# Side-chain replacements in a nanobody directed at a bean TF-B3 domain-containing protein

A surface that mixes acidic, basic and hydrophobic groups poses a problem of placement: a binder must cover the nonpolar parts without leaving buried charges unpaired. Such was the site on this TF-B3 domain-containing protein from Phaseolus vulgaris. All structures and outcomes below came from a prediction model rather than from measurement, and real binding may differ.

Target sequence: MAVIPEEIVKLSAKGLFTTVNIRGENGHVDRAFAIEFENELEEEWTLSDSQGNIHIVYYNKDILCPQIVYRWSRLSDFYGFKGDHSILFRYVGNNSFNIIKISEGS

Starting nanobody: QVQLVESGGGLVQPGGSLRLSCVDSRSTSGNVSRNWYRQAPGKERELVAALLSSGNPNYADSVKGRFTISRDNAKNTVYLQMRDLKPEDTAVYYCNLIDIDNLPNEPWGQGTQVTVSS

Co-folded model of the target and the binder:
Amino acid sequence: MAVIPEEIVKLSAKGLFTTVNIRGENGHVDRAFAIEFENELEEEWTLSDSQGNIHIVYYNKDILCPQIVYRWSRLSDFYGFKGDHSILFRYVGNNSFNIIKISEGS
Amino acid sequence: QVQLVESGGGLVQPGGSLRLSCVDSRSTSGNVSRNWYRQAPGKERELVAALLSSGNPNYADSVKGRFTISRDNAKNTVYLQMRDLKPEDTAVYYCNLIDIDNLPNEPWGQGTQVTVSS
């Protein structure tokens, strides 16, 4: 069995999967995730999908009401989403996220 | 009013190179990220390269190792150096500037056409 690097184990132990719920033009970030990573999350987040597309979205850094507040509509247009939806992310450090799954509905 | 002017596009053969330029007439400074998008016919505009406000570059997988984003602070110009161009790189290329402290101002220029064909 291969040895798992310490930084990967540490990232996994911190609950690196999070869901962002999109209602209207804003993405609502899980508050527990925002608090856990408050010291390293910045305004500018890079998102990547499995096909190698990249996106940049903008986080408000408000642990009382953490949200993605800009560029969310471009993501919806790119993937062709209508209405409310949720995106499951894996945080991979350095304000970078992988898009794991997109679900329609609130 | 922000004005972004793209230039440097043209017709090039596969394997060729081009350098795109984007001039910011406002000379915006501070917490700013500068980006290149492209749009091929019938496709959505896609992010190709970004020079993040942190100074870190970021690239779509389709262009990694072939494209380089850079900036000349003295000229308020961002560049996209494109090498080893392929037919699938054919698109109108647009630059975009985000002033993170002054969202949501997001002007687009007319773009510059890049055509890769033999």

Numbering is sequential along each chain, with no antibody scheme applied. On the target, Ile54, Ile56, Tyr58 and Tyr70 offered hydrophobic strand surface, accompanied by acidic Glu43 and Glu44 and basic Arg71 and Arg74. The starting nanobody engaged this site through all three CDR loops and its framework. Each step was compared with the parent sequence, the best design up to that point.

## 1. Ile100Val/Leu103Ser

Shortening these CDR3 side chains had a strongly negative predicted effect. Binder Ile100 had rested on target Glu43, Glu44 and Tyr58, and binder Leu103 on target Tyr58 and Tyr70. The variant could not be placed reliably. Both replacements removed nonpolar bulk, perhaps leaving the tyrosines poorly covered.

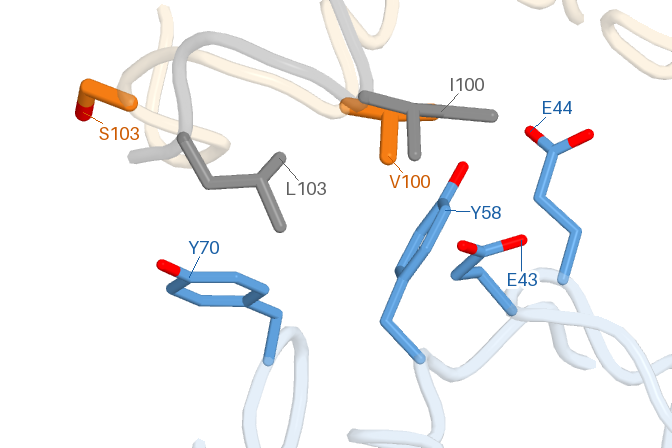
Ile100Val/Leu103Ser near target Glu43, Glu44, Tyr58 and Tyr70, with old side chains gray, new ones orange and target residues blue. These views use one predicted model apiece and draw its polar contacts as dashes; only those that persist from model to model count as bonds in the text.

## 2. Ile98Met/Ile100Phe

With methionine and phenylalanine in CDR3, the design came out far behind in the prediction. Binder Ile98 had lain against target Tyr58 and Arg71, sharing the tyrosine with binder Ile100. No dependable binding mode emerged. Both new residues were hydrophobic, so their length or shape may have been the obstacle.

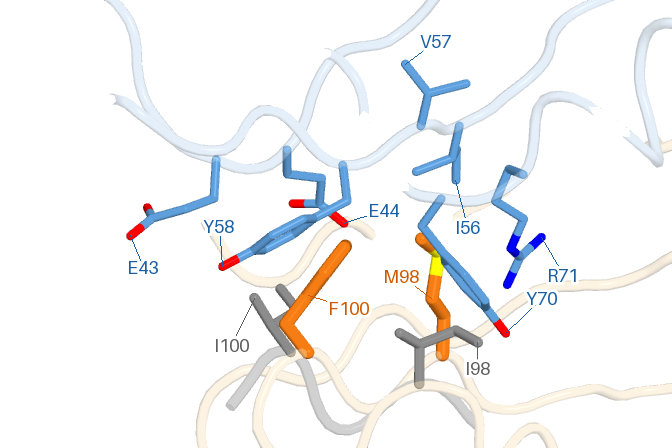
Ile98Met/Ile100Phe with target Glu43, Glu44, Tyr58, Tyr70 and Arg71.

## 3. Ile98Val/Leu103Trp

Pairing a smaller and a larger CDR3 side chain improved the modelled interface. Binder Val98 kept target Tyr58 but no longer reached Arg71. Binder Trp103 added target Glu43 and Val69 to the tyrosines that leucine had touched, while binder Pro104 lost its backbone hydrogen bond to target Tyr70. The broader indole surface or an easier fit for valine could have helped. Both replacements entered the parent sequence.

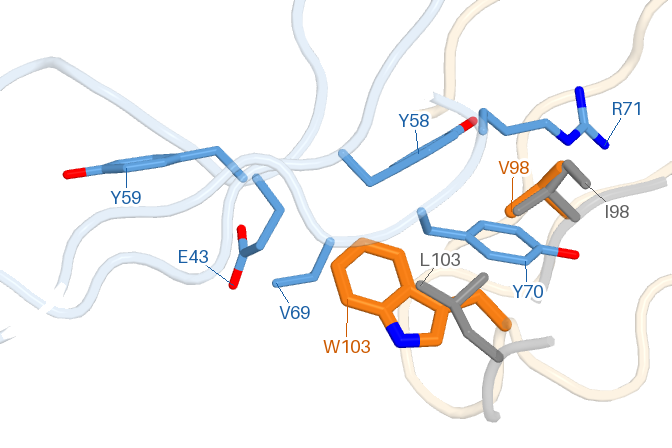
Ile98Val/Leu103Trp with target Glu43, Tyr58, Val69, Tyr70 and Arg71.

## 4. Ser53Glu/Ile100Asn

These replacements in CDR2 and CDR3 were predicted to make binding much weaker. Binder Ser53 had hydrogen-bonded to target Glu44 through its backbone and side chain, and binder Ile100 had covered target Glu43 and Tyr58. The variant's position was uncertain. A carboxylate beside target glutamates and an amide in place of a hydrophobic contact were both plausible liabilities.

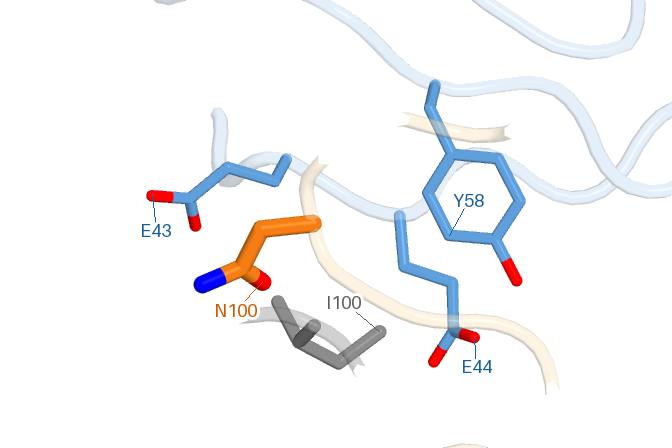
Ile100Asn laid onto the earlier design's pose, with target Glu43, Glu44 and Tyr58.

## 5. Leu52Asp/Val98Asn

When these aliphatic residues became polar, the modelled interface deteriorated sharply. Binder Leu52 in CDR2 had sat against target Glu44, Thr46 and Ile56, and binder Val98 against target Tyr58. No credible complex was obtained. Burying either polar group could be costly, and aspartate might also be repelled by target Glu44.

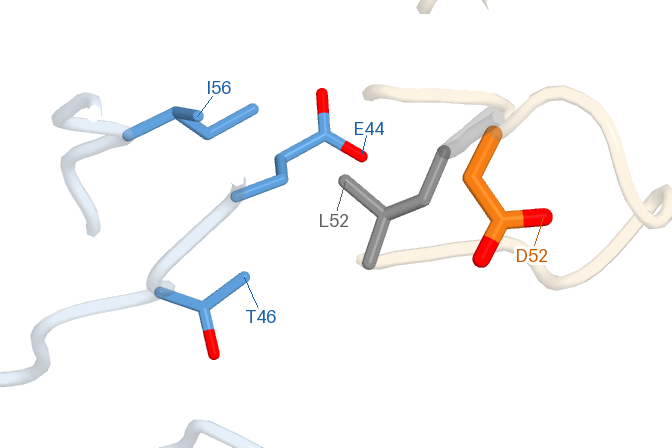
Leu52Asp laid onto the earlier design's pose, with target Glu44, Thr46 and Ile56.

## 6. Ser53Tyr/Asn96Tyr

Tyrosines in CDR2 and CDR3 put the design far behind in the prediction. The small polar residues they replaced had formed hydrogen bonds, binder Ser53 with target Glu44 and binder Asn96 with target Arg71. The model found no firm placement. Tyrosine's distant hydroxyl probably could not reproduce these short-range bonds.

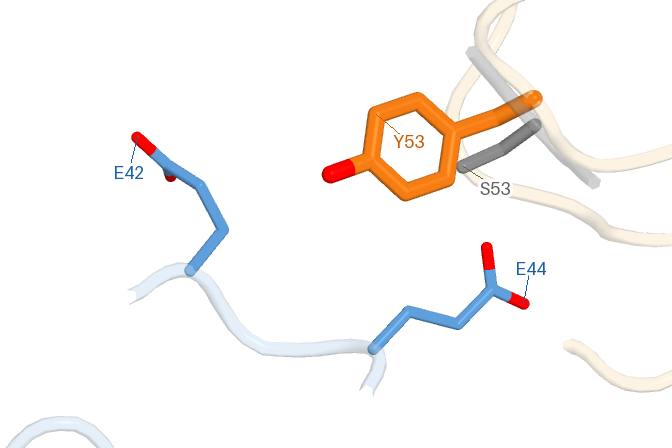
Ser53Tyr laid onto the earlier design's pose, with target Glu42 and Glu44.

## 7. Leu52Tyr/Glu106Ile

The predicted effect of this CDR2 and CDR3 pair was large and negative. Binder Glu106 had formed salt bridges with target Arg71 and Arg74 and a hydrogen bond with Tyr70, none of which an isoleucine side chain can supply. Tyrosine might also have crowded the space binder Leu52 filled beside target Ile56. With no trustworthy structure, the causes remained unresolved.

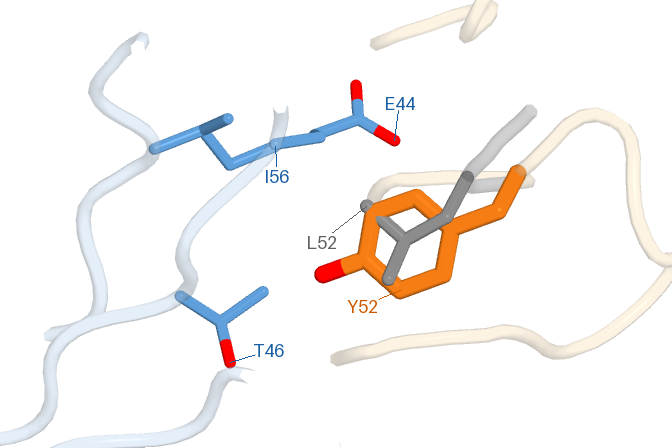
Leu52Tyr laid onto the earlier design's pose, with target Glu44, Thr46 and Ile56.

## 8. Ala50Leu

Enlarging this CDR2 residue left predicted binding about the same. Alanine had only grazed target Ile56, whereas leucine settled against Thr46 and Ile56. Binder Leu52 lost its own contact with that isoleucine, however. Hydrogen bonds were also exchanged: binder Ser33 gained target Tyr58, and binder Pro104 replaced Glu106 at target Tyr70. Gains and losses apparently balanced, and alanine was retained.

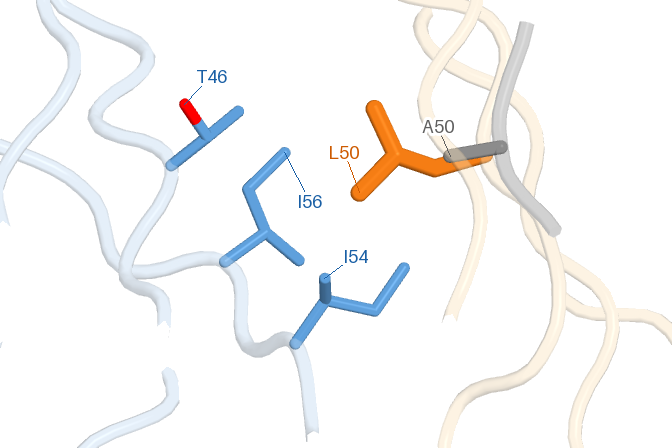
Ala50Leu with target Thr46, Ile54 and Ile56.

## 9. Tyr59Arg

Arginine at this CDR2 position made no appreciable difference to the prediction. Old and new side chains alike only brushed target Ile54, so the position seemed too peripheral for the change to matter. The parent sequence kept tyrosine.

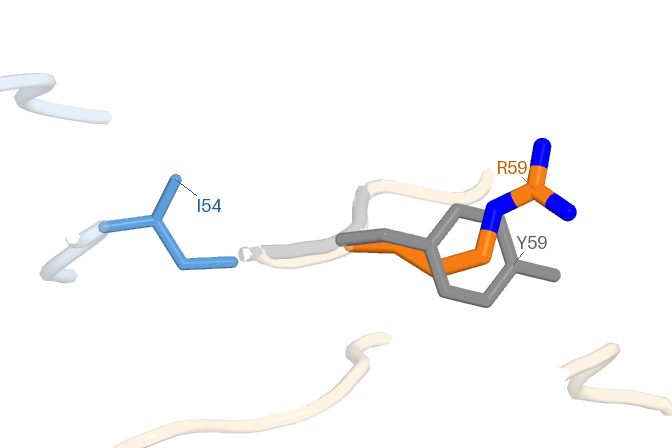
Tyr59Arg beside target Ile54.

## 10. Asn58Lys

With lysine in CDR2, the nanobody was predicted to bind more tightly. Asparagine had made only marginal contact with target Thr46 and Ile54, while the longer lysine lay against Thr46. Elsewhere, binder Tyr37 gained a hydrogen bond to target Arg74, and binder Val98 reached target Tyr70. No salt bridge appeared, so extra reach and a small adjustment of the interface were the likelier explanations. Lys58 was carried forward.

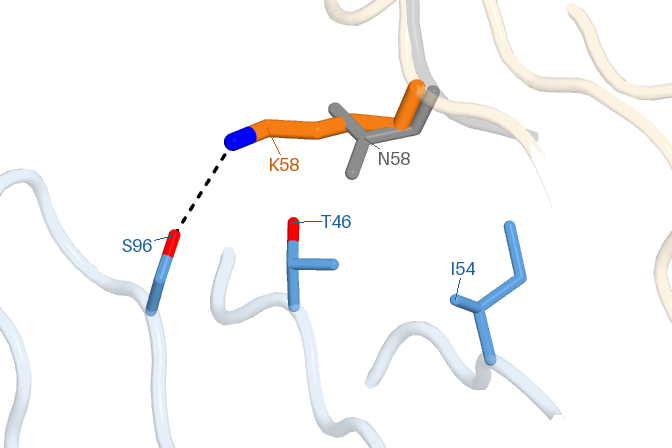
Asn58Lys with target Thr46, Ile54 and Ser96.

## 11. Ser33Leu/Leu52His

Changing CDR1 and CDR2 together in this way greatly weakened predicted binding. Binder Ser33 had hydrogen-bonded to target Glu44, and binder Leu52 had contacted target Glu44 and Ile56. The variant lacked a well-defined binding mode. Leucine offered no hydroxyl to the carboxylate, and histidine may have been a poor substitute for an aliphatic group.

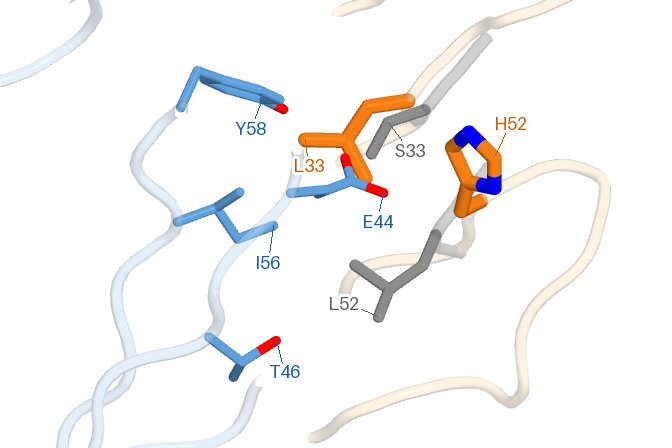
Ser33Leu/Leu52His laid onto the earlier design's pose, with target Glu44, Thr46, Ile56 and Tyr58.

## 12. Trp103Leu

Restoring the original CDR3 leucine was essentially neutral in the prediction. It gave up target Val69 but retained Tyr58 and Tyr70, with a backbone hydrogen bond to the latter, and binder Ile100 regained target Glu44. The indole was therefore dispensable in this background, suggesting that Val98 may have contributed to the gain in step 3. Tryptophan stayed in the parent sequence.

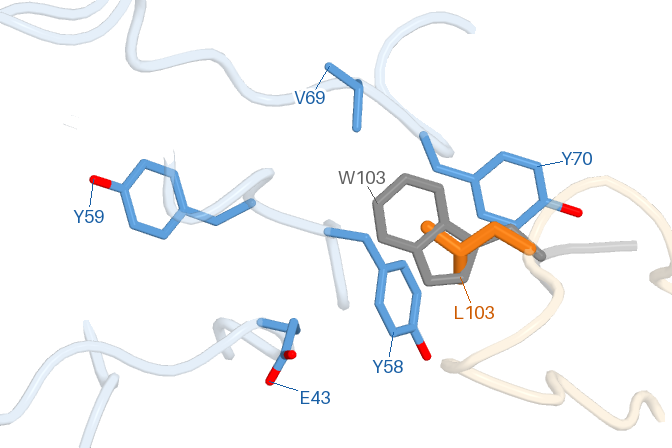
Trp103Leu with target Glu43, Tyr58, Val69 and Tyr70.

## 13. Val98Tyr/Ile100Asn

This CDR3 pair caused a severe deterioration of the modelled interface. Binder Val98 had touched target Tyr58 and Tyr70, and binder Ile100 target Glu43 and Tyr58. No reliable arrangement was found. As in steps 2, 4 and 5, compact aliphatic groups at target Tyr58 had been exchanged for larger or more polar ones, which may have disrupted a close fit.

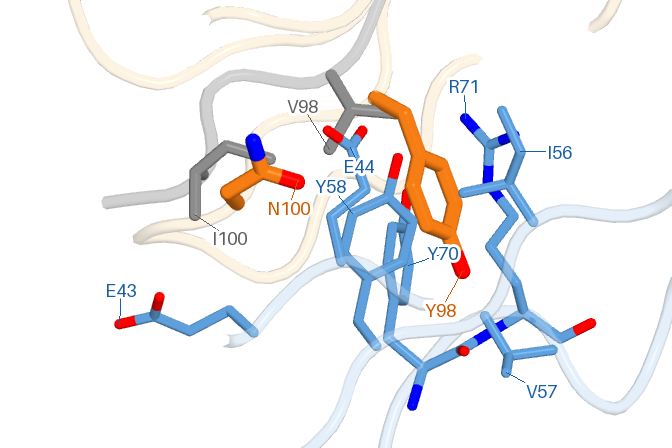
Val98Tyr/Ile100Asn laid onto the earlier design's pose, with target Glu43, Glu44, Tyr58, Tyr70 and Arg71.

## 14. Ser53Arg/Trp103Pro

Arginine in CDR2 with proline in CDR3 came out roughly level in the prediction. Binder Arg53 preserved the backbone hydrogen bond to target Glu44 but not the side-chain one. Binder Pro103 touched only target Tyr70, while binder Ser33 gained a hydrogen bond to target Tyr58. Both positions appeared to have some latitude, although opposing effects could have cancelled. Neither replacement was kept.

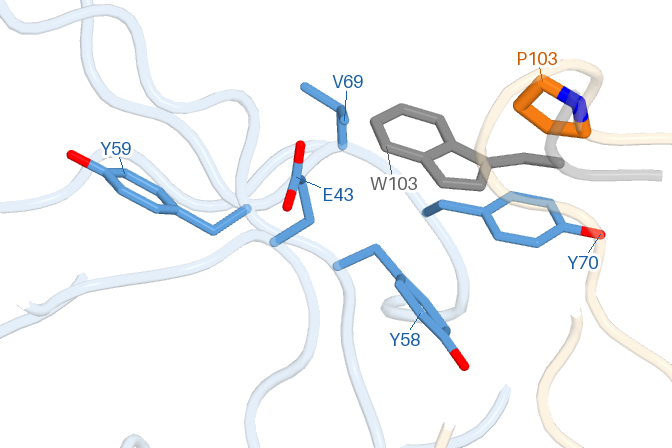
Trp103Pro with target Glu43, Tyr58, Val69 and Tyr70.

## 15. Leu52Met/Leu97Met

The variant with methionines in CDR2 and CDR3 was predicted to bind more weakly. Binder Met52 retained leucine's contacts with target Glu44 and Ile56, and position 97 lost only a faint contact with target Arg71. The contacts did little to explain the decline, though methionine's greater flexibility may have carried a cost.

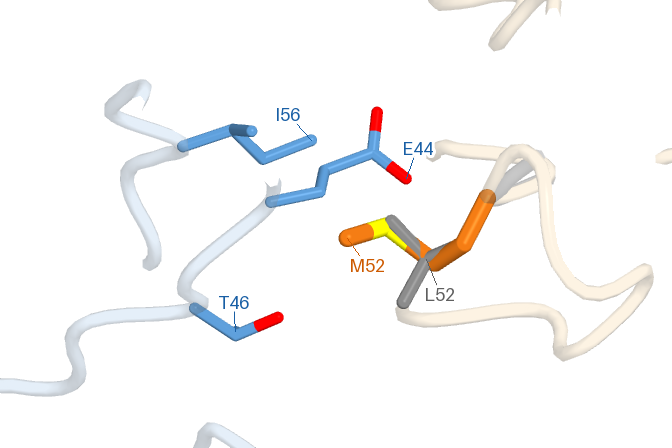
Leu52Met with target Glu44, Thr46 and Ile56.

## 16. Leu52Phe/Leu97Trp

Aromatic residues at the same positions had a strongly negative predicted effect, and the complex could no longer be modelled with confidence. Phenylalanine may have fitted badly against target Glu44 and Ile56. Since binder Leu97 had scarcely reached target Arg71, any harm from tryptophan might have arisen within the nanobody itself.

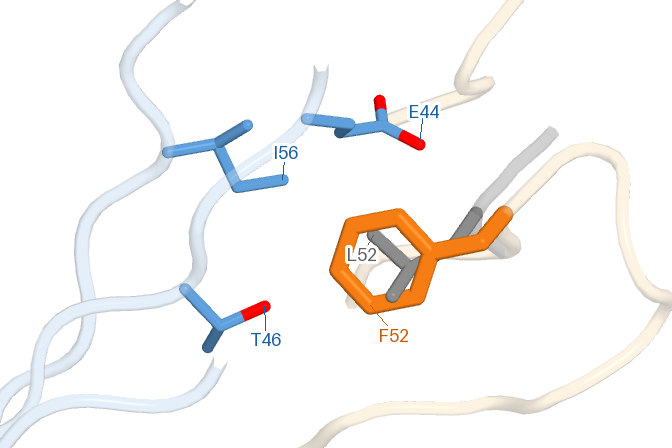
Leu52Phe laid onto the earlier design's pose, with target Glu44, Thr46 and Ile56.

## 17. Ser33Asn/Trp103Leu

Combining asparagine in CDR1 with leucine in CDR3 left the design far behind in the prediction. The nanobody shifted, and binder Asn33 skimmed target Tyr79, Gly80 and Phe81 instead of bonding to Glu44. Binder Leu103 had no persistent partner, and binder Tyr37 and Trp108 both lost target Arg74. Because Trp103Leu alone had been neutral in step 12, Ser33Asn was the probable cause: even a modestly larger polar group seemed unable to stand in for serine.

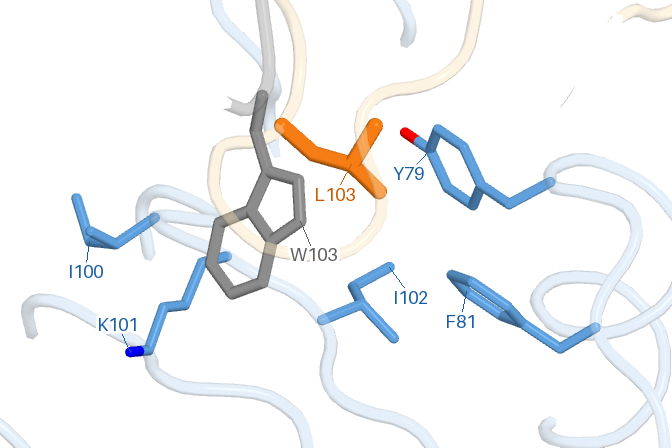
Trp103Leu with the old binder laid onto the new pose, showing target Tyr79, Phe81, Ile100, Lys101 and Ile102.

## 18. Asn35Gln/Ser53Arg

With longer polar side chains in CDR1 and CDR2, the design came out ahead in the prediction. Binder Asn35 had hardly reached target Ile56 and Arg71, whereas glutamine rested on Ile56 and hydrogen-bonded to Tyr58 and Arg71. Binder Arg53 kept the backbone bond to target Glu44 and formed a salt bridge with Glu43.

These gains apparently outweighed the withdrawal of binder Trp103 from both target tyrosines and of binder Val98 from target Tyr70. Arg53 had brought no net gain in step 14, which hinted at a role for Gln35, but neither was tested alone. Both joined the parent sequence.

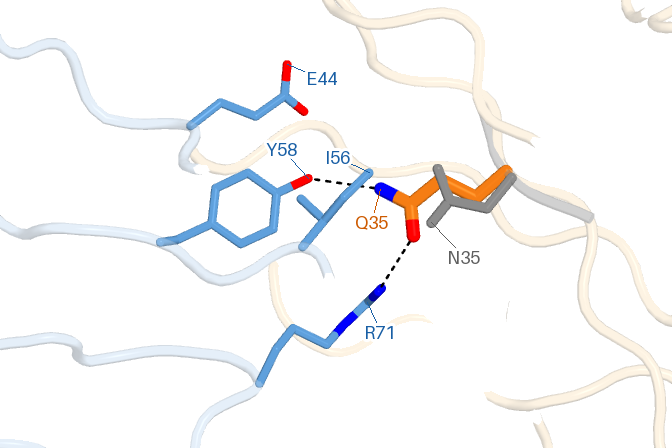
Asn35Gln with target Glu44, Ile56, Tyr58 and Arg71.

## 19. Trp103Met

Methionine at this CDR3 position left the predicted strength of binding largely unchanged. Tryptophan no longer had a stable partner, while methionine reached target Tyr58 and Tyr70. Binder Val98 and Glu106 also contacted target Tyr70, and binder Lys58 hydrogen-bonded to target Ser96, but binder Glu44 lost target Asp77. The added contacts brought no clear advantage, and tryptophan was retained.

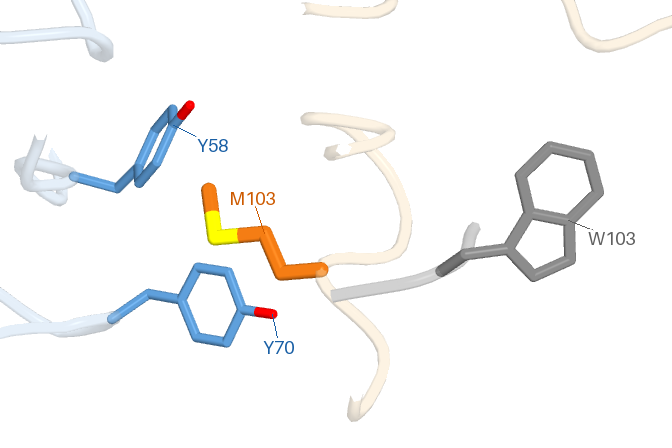
Trp103Met with the old binder laid onto the new pose, showing target Tyr58 and Tyr70.

## The resulting design

The best design was that of step 18, carrying Asn35Gln/Ser53Arg/Asn58Lys/Ile98Val/Leu103Trp. It came out far ahead of the starting nanobody in the prediction, although its interface was modelled with only moderate confidence.

Final nanobody: QVQLVESGGGLVQPGGSLRLSCVDSRSTSGNVSRQWYRQAPGKERELVAALLRSGNPKYADSVKGRFTISRDNAKNTVYLQMRDLKPEDTAVYYCNLVDIDNWPNEPWGQGTQVTVSS

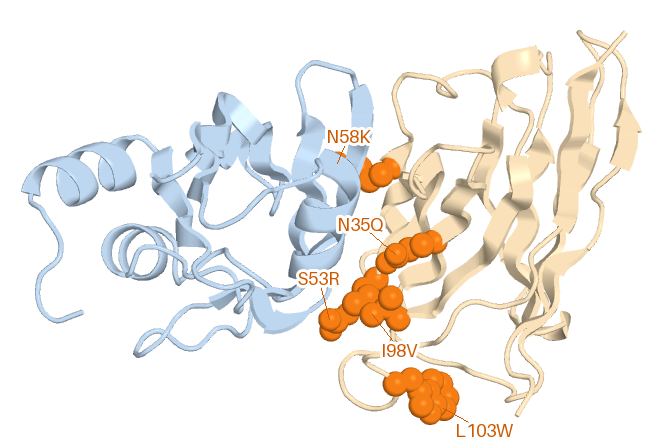
The whole final complex, with the target pale blue, the binder pale orange and side chains differing from the start as orange spheres.

## What the predictions favored at this site

The predictions favored branched aliphatic groups on the target's strands: binder Leu52 at target Ile56, and binder Val98 and Ile100 at target Tyr58. Polar, aromatic or methionine replacements there accompanied losses, as did shortening Ile100, though always alongside a second change. The binder's framework supplied further support, with Leu47 on target Ile54, His55 and Ile56, Asp61 at target Gly52, Glu44 on target Phe78, and Trp108 on target Arg74.

Polar groups appeared to need the right reach. Binder Ser33 and Arg53 suited target Glu44 and Glu43, respectively, while binder Gln35, Tyr37 and Asn96 hydrogen-bonded to target Arg71. Lysine at binder position 58, reaching target Thr46, was the only replacement shown to improve the prediction on its own. Binder positions 50, 59 and 103 were more permissive, and extra contacts there did not assure a gain.

The predictions argued against enlarging binder Ser33 and, less directly, against placing acids near the target's glutamates, removing polar partners from its arginines, or disturbing the compact hydrophobic cover over its Ile56 and Tyr58.